Nanobody mutants against a Mesorhizobium DUF982 domain-containing protein

Target, the DUF982 domain-containing protein: MDYLHFFSPVRISRGQGHPVEEVDNVAEAMVFLRKWPTGRRGPVYQCALNCCAAALSGQMSAEEARKAFTGFARITRLLDDDMALPVAGENMADIYALRR

Starting nanobody (numbered sequentially, not by an antibody scheme): EVQLVESGGRLVRTGGSLRLSCAASGRGVIVLTMGWFRQAPGKEREVVAQINAFSGRAWHADFVKGRFTISRDNAKNTVYLQMNSLKPEDTAVYYCAALVLNLDTYGVENYWGQGTQVTVSS

All structures and binding effects described here were computed, not measured.

1. The first mutant carried L99I in the binder's CDR3. The starting design, which served as the baseline, could not be placed reliably on the target, so Leu99 had no assignable partners. Predicted recognition of the target was about the same. The mutant had no dependable placement either, leaving no contacts to interpret, and Leu99 stayed.

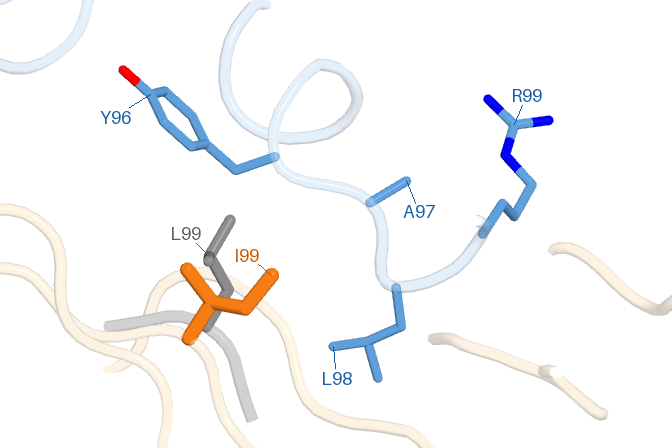
L99I near target Tyr96, Ala97, Leu98 and Arg99, with the old side chain gray, the new one orange and target residues blue. The close-ups each come from a single predicted structure, whose polar contacts are dashed; the text follows the consensus of the predictions, so the two can differ.

2. Y106D replaced the binder's CDR3 Tyr106, whose partners were likewise unknown, with a short acidic residue. The computed verdict was that it destabilized binding. Losing the ring may have mattered, but without a trustworthy complex the contacts offered no explanation. The swap was dropped.

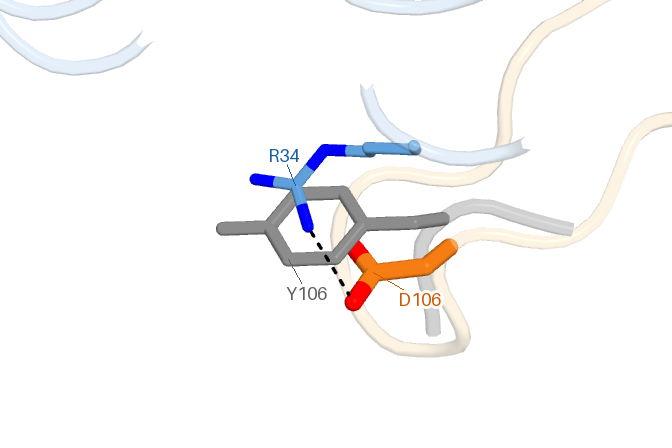
Y106D near target Arg34, with the old binder laid onto the new pose.

3. N52K put a long, positive side chain in CDR2, where Asn52 had no defined contacts. The binder was predicted to be far tighter than the baseline. It now took up a well-defined position, with Lys52 forming salt bridges to target Asp24 and Glu28 and a hydrogen bond to the backbone of target Glu22. Lysine probably supplied the reach and charge to anchor on this acidic patch. This mutant became the baseline.

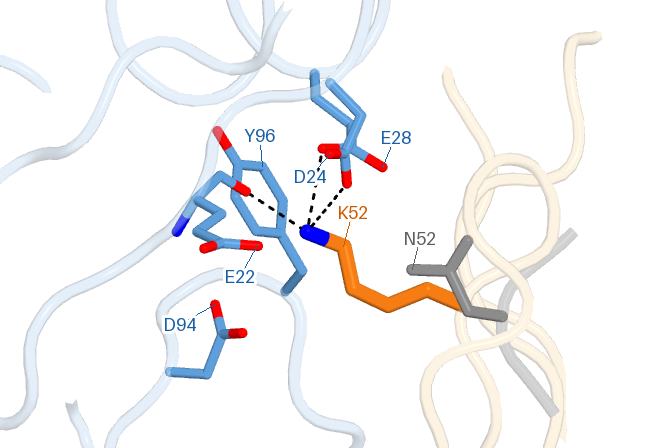
N52K with target Glu22, Asp24, Glu28, Asp94 and Tyr96.

4. S55N changed CDR2 Ser55, which only grazed target Asp24. Modelled recognition was essentially unchanged. Asn55 remained just as peripheral. Binder Ile30, Val31 and Phe54 picked up target Tyr3, while packing on target Asn25 and Leu56 lapsed, perhaps an even trade. Ser55 was kept.

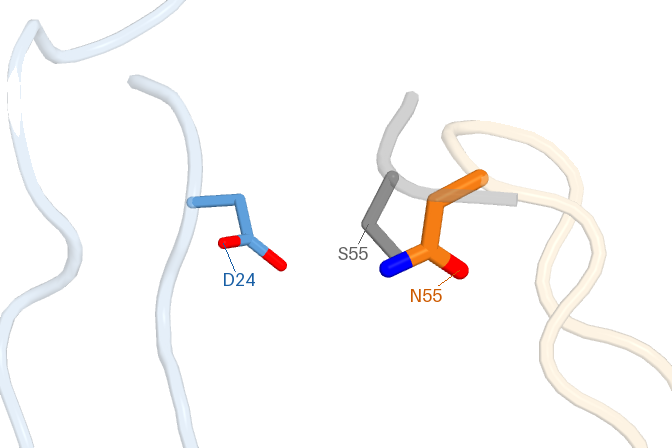
S55N beside target Asp24.

5. Q50A shortened CDR2 Gln50, which lay against target Ala97 and Leu98 and hydrogen-bonded to the latter's backbone. The swap was predicted to destabilize binding. Ala50 touched target Ile95 instead, and binder Thr33 traded its bond to the backbone of target Tyr96 for one to target Asp94. Glutamine seemed to hold this target loop in register, and it was retained.

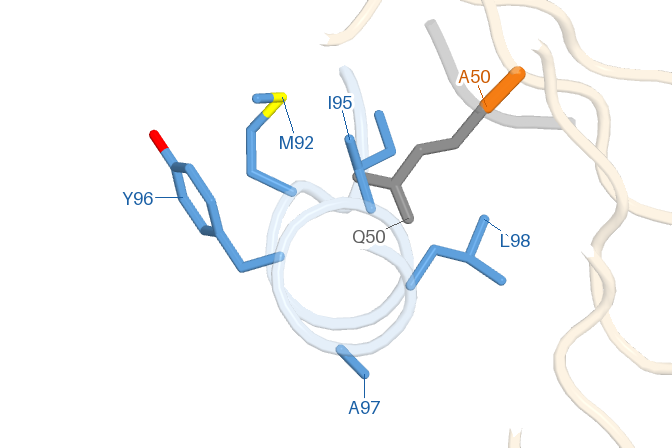
Q50A with target Met92, Ile95, Tyr96, Ala97 and Leu98.

6. Y106A removed the ring of binder Tyr106, which rested on target Met30, Ala53 and Leu56 while its backbone hydrogen-bonded to target Arg34. Binding was expected to be far looser than the baseline's. Ala106 only brushed that arginine, and binder Leu101 lost target Val31. A methyl group was probably too small to cover this hydrophobic patch, and the baseline stood.

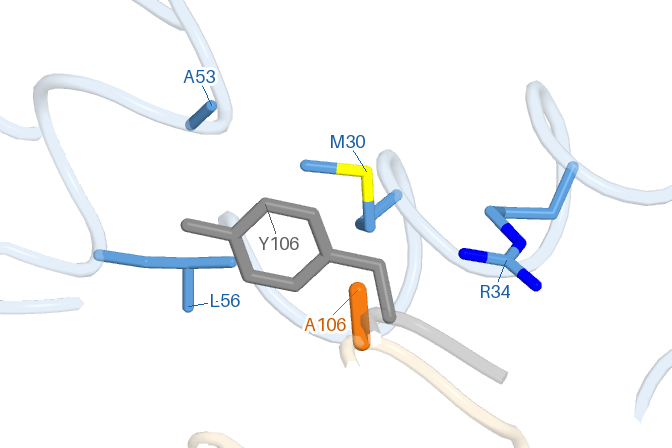
Y106A with target Met30, Arg34, Ala53 and Leu56.

7. Q50A+L101F+T105S+Y106A joined the two alanine swaps to further changes in CDR3. Binder Leu101 had sat against target Ala27, Met30, Val31 and Leu56, while Thr105 skimmed target Arg34. Predicted recognition was much poorer. Phe101 kept the leucine's partners and Ser105 made no lasting contact, while the alanines again gave up the original packing. Those two swaps could account for the decline, so the others could not be judged. None was kept.

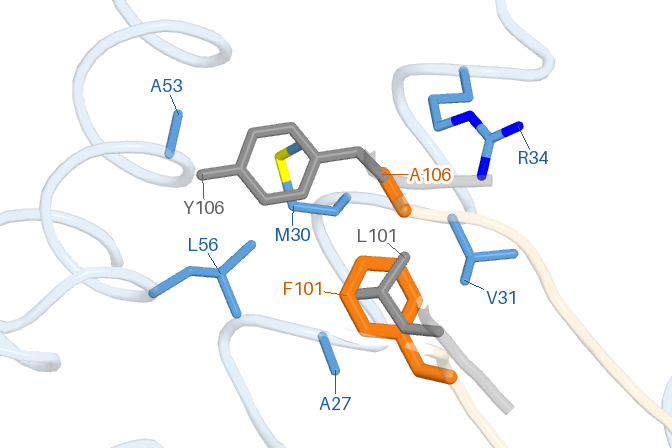
L101F+Y106A with target Ala27, Met30, Val31, Arg34, Ala53 and Leu56.

8. Y106E placed an acid where the binder's tyrosine had covered target Met30, Ala53 and Leu56. The computed effect on binding was strongly destabilizing. Glu106 kept the backbone bond to target Arg34 and added a salt bridge to it, but the hydrophobic packing vanished. The charge pair apparently could not replace the ring, and the swap was discarded.

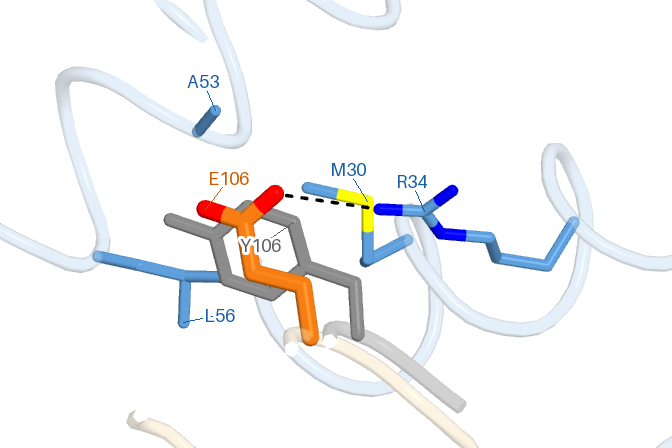
Y106E with target Met30, Arg34, Ala53 and Leu56.

9. L32I+T33A+Y106L+V108L altered CDR1 and CDR3, including the ring at 106. Binder Leu32 had touched target Ala27, Glu28 and Val31, the last shared with binder Val108. Thr33 had bonded to the backbone of target Tyr96 and leaned on target Leu98. The mutant was modelled as far looser than the baseline. Leu106 reached only Ala53 of the target's hydrophobic patch, and Ala33 lacked the hydrogen bond. These losses plausibly outweighed new packing by Ile32 on target Tyr96 and by Leu108 on target Arg34 and Lys35. The set was dropped.

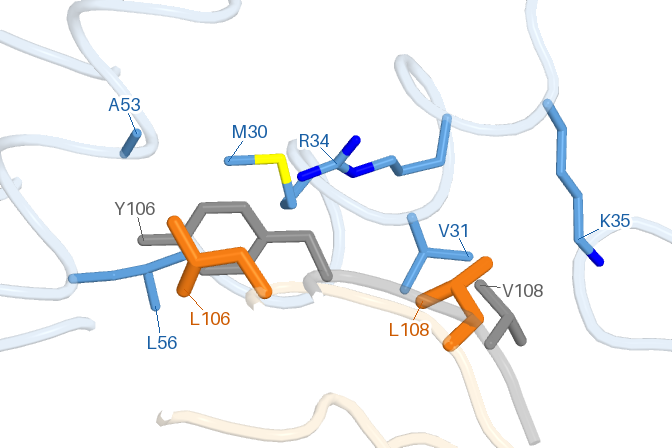
Y106L+V108L with target Met30, Val31, Arg34, Lys35, Ala53 and Leu56.

10. I30M+K52V+F54Q+A98Y spanned all three CDRs. Binder Ile30 had contacted target Met1 and Ala27, Lys52 the acidic patch, and Phe54 target His5 and Asn25, while Ala98 grazed target Leu98. Recognition was predicted to be much poorer. No reliable binding position remained. Loss of the lysine was the likeliest cause, though it was not isolated, and the baseline was unchanged.

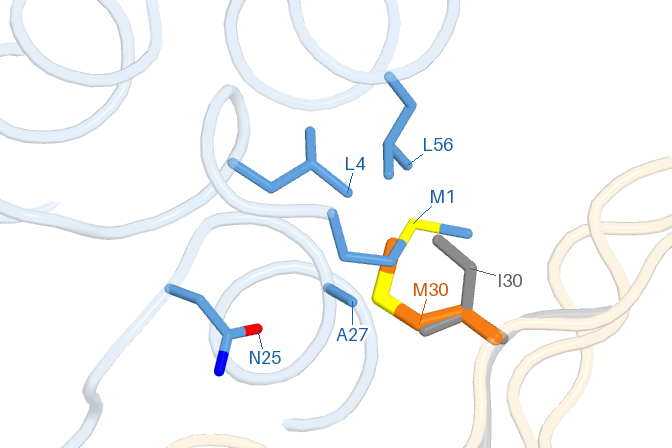
I30M laid onto the earlier design's pose, with target Met1, Leu4, Asn25, Ala27 and Leu56.

11. T33M+K52Y+F54H+N110W changed the binder's partners for target Tyr96, the acidic patch and His5, along with CDR3 Asn110, which lightly touched target Leu98 and Arg99. The predicted verdict was a large destabilization of binding. Again the complex could not be modelled with confidence. This fitted a need for positive charge at binder position 52, although the other swaps may have contributed. None went forward.

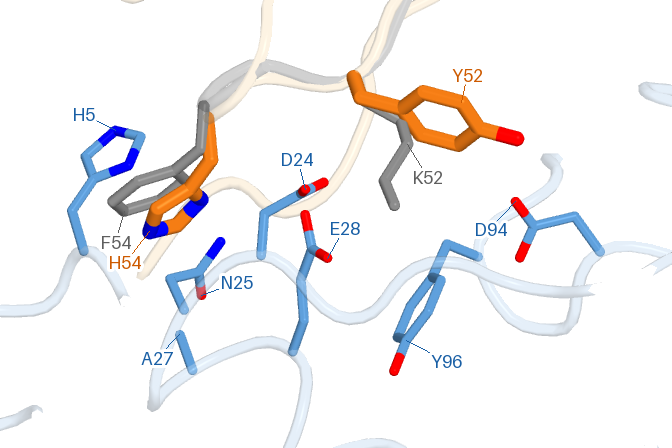
K52Y+F54H laid onto the earlier design's pose, with target residues including His5, Asp24, Asn25 and Glu28.

12. L32E+T33N+S55T+A98E replaced binder Leu32, which lay on the target helix around Glu28, together with Thr33, bonded to target Tyr96, and the peripheral Ser55 and Ala98. Computed binding was looser than the baseline's. The binder shifted, leaving Glu32 against target Tyr3 and His5 and near the like charge of target Glu28. Asn33 rested on target Tyr96 without the bond, Thr55 stayed marginal and Glu98 had no steady partner. Charge repulsion may have driven the shift, and the set was rejected.

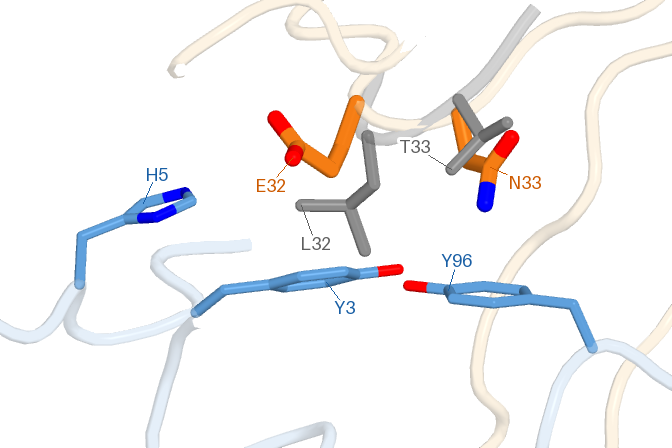
L32E+T33N with target Tyr3, His5 and Tyr96, the old binder laid onto the new pose.

13. L101Y enlarged the CDR3 leucine that nestled among target Ala27, Met30, Val31 and Leu56. In this mutant, modelled recognition was much poorer. Tyr101 kept those partners, but binder Tyr106 lost target Met30 and Ala53, and binder Leu32 lost target Val31. The bulkier side chain probably crowded its neighbours off the surface. Leu101 stayed.

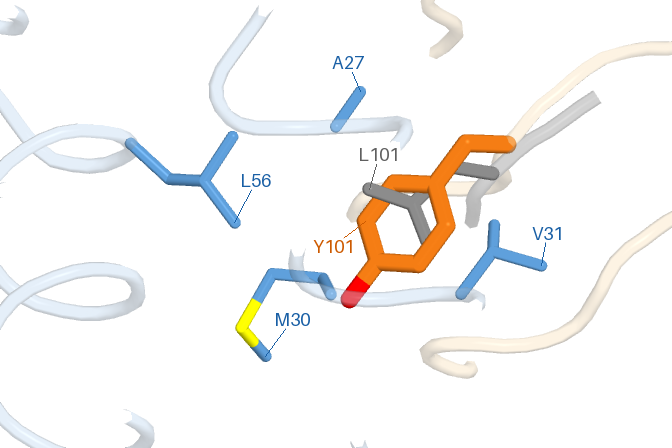
L101Y with target Ala27, Met30, Val31 and Leu56.

14. L103V trimmed CDR3 Leu103, which had only a glancing contact with target Leu56. The swap was computed to be roughly neutral for binding. Val103 made no persistent contact, and binder Tyr106 gained packing on target Arg34. Position 103 seemed to contribute little, and the baseline was retained.

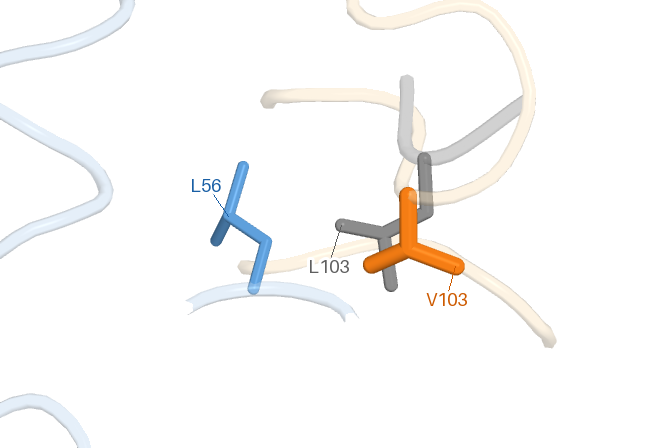
L103V beside target Leu56.

15. L32I+T33S+Q50A+Y106H changed binder Leu32 on the target helix, Thr33 and Gln50 along the target loop from Tyr96 to Leu98, and Tyr106 on the hydrophobic patch. The binder was predicted to be tighter than the baseline. Ile32 and His106 preserved their predecessors' contacts, suggesting that histidine's flat ring could stand in for tyrosine's. Ser33 grazed target Met92 and Tyr96, Ala50 met target Met92, and binder Val108 gained target Arg34. The contacts did not clearly explain the gain, and no single swap could be credited. All four entered the baseline.

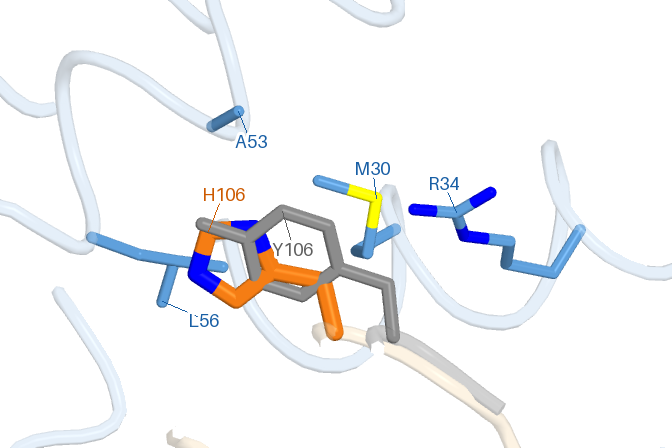
Y106H with target Met30, Arg34, Ala53 and Leu56.

16. A50Q returned glutamine to the CDR2 position where alanine touched target Met92. Predicted recognition was better. Gln50 kept that contact, reached target Ala97 and hydrogen-bonded to the backbone of target Leu98, while binder Ser33 gained a bond to the backbone of target Tyr96. As mutant 5 had suggested, the long amide probably organized this part of the interface. This mutant became the baseline.

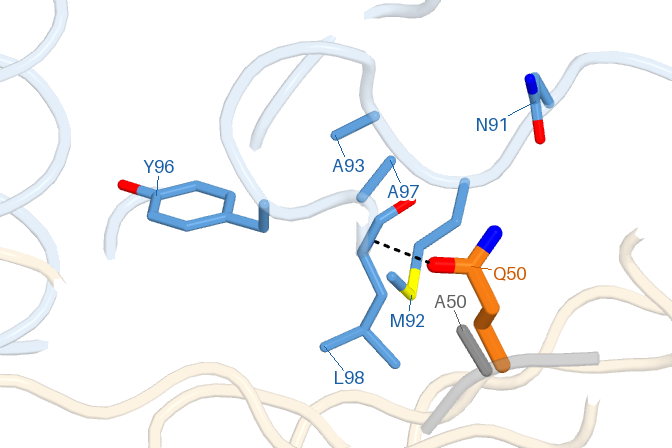
A50Q with target Asn91, Met92, Ala93, Tyr96, Ala97 and Leu98.

17. N110P put proline in CDR3, where Asn110 only skirted target Leu98 and Arg99. The modelled effect on binding was strongly destabilizing. Pro110 grazed target Ala97, while over in CDR1, Ile30 and Val31 lost target Tyr3 and Ile32 lost target Glu28. Proline restricts the backbone and lacks an amide hydrogen, so it may have distorted CDR3 and changed how the binder sat. Asn110 was kept.

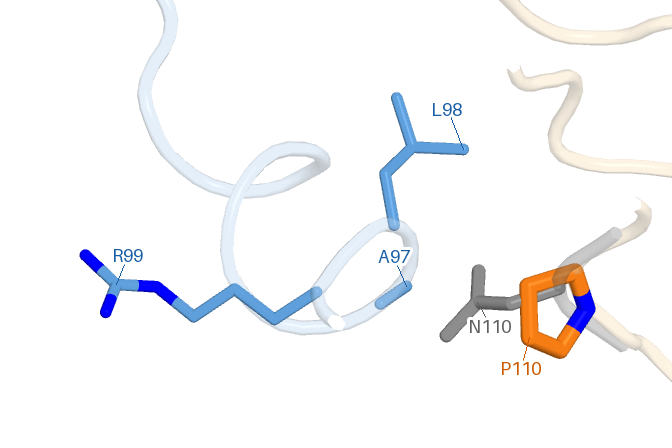
N110P with target Ala97, Leu98 and Arg99.

18. G35A added a methyl group to CDR1 Gly35, which scarcely touched target Leu98. Binding was expected to be looser than the baseline's. The binder shifted, with Ala35, Met34 and Phe37 engaging target Tyr96, while Ser33 and Gln50 lost their bonds to the target backbone. Glycine probably left room that the target loop needed, and the swap was not adopted.

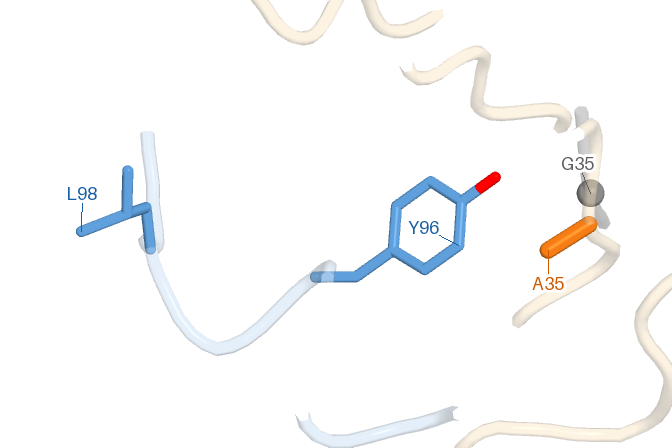
G35A with target Tyr96 and Leu98.

The best design overall was mutant 16, which carried L32I+T33S+N52K+Y106H and was predicted to bind far better than the start, with a confidently modelled interface.

Its sequence: EVQLVESGGRLVRTGGSLRLSCAASGRGVIVISMGWFRQAPGKEREVVAQIKAFSGRAWHADFVKGRFTISRDNAKNTVYLQMNSLKPEDTAVYYCAALVLNLDTHGVENYWGQGTQVTVSS

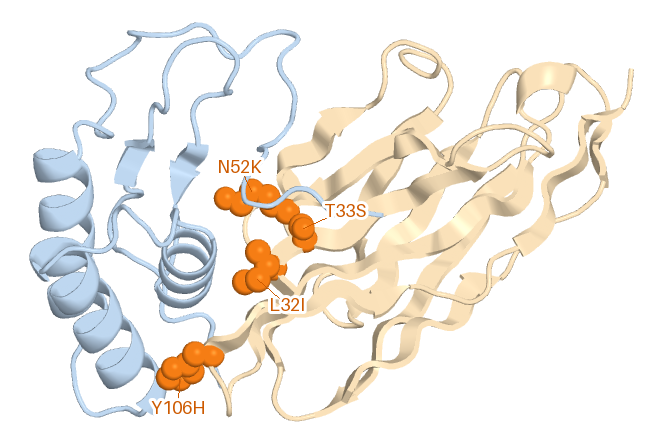
The whole final complex, with the target pale blue, the binder pale orange and side chains that differ from the start as orange spheres.

The predictions favored a binder that engaged three parts of this target. The acidic patch at target Asp24 and Glu28 called for a long, positive side chain at binder position 52, where lysine gave the clearest single gain. The hydrophobic surface around target Ala27, Met30, Val31 and Ala53 suited leucine or isoleucine at 32, leucine at 101 and a flat ring, tyrosine or histidine, at 106. The target backbone at Tyr96 and Leu98 was best met by a small hydroxyl residue at 33 and glutamine at 50, with glycine at 35 apparently leaving space.

Binder positions 55 and 103 tolerated the modest swaps tried. The predictions disfavored alanine at 35 or 50, small or acidic residues at 106, tyrosine at 101 and proline at 110. Combined swaps also argued, less directly, against an acid at 32 or giving up Lys52.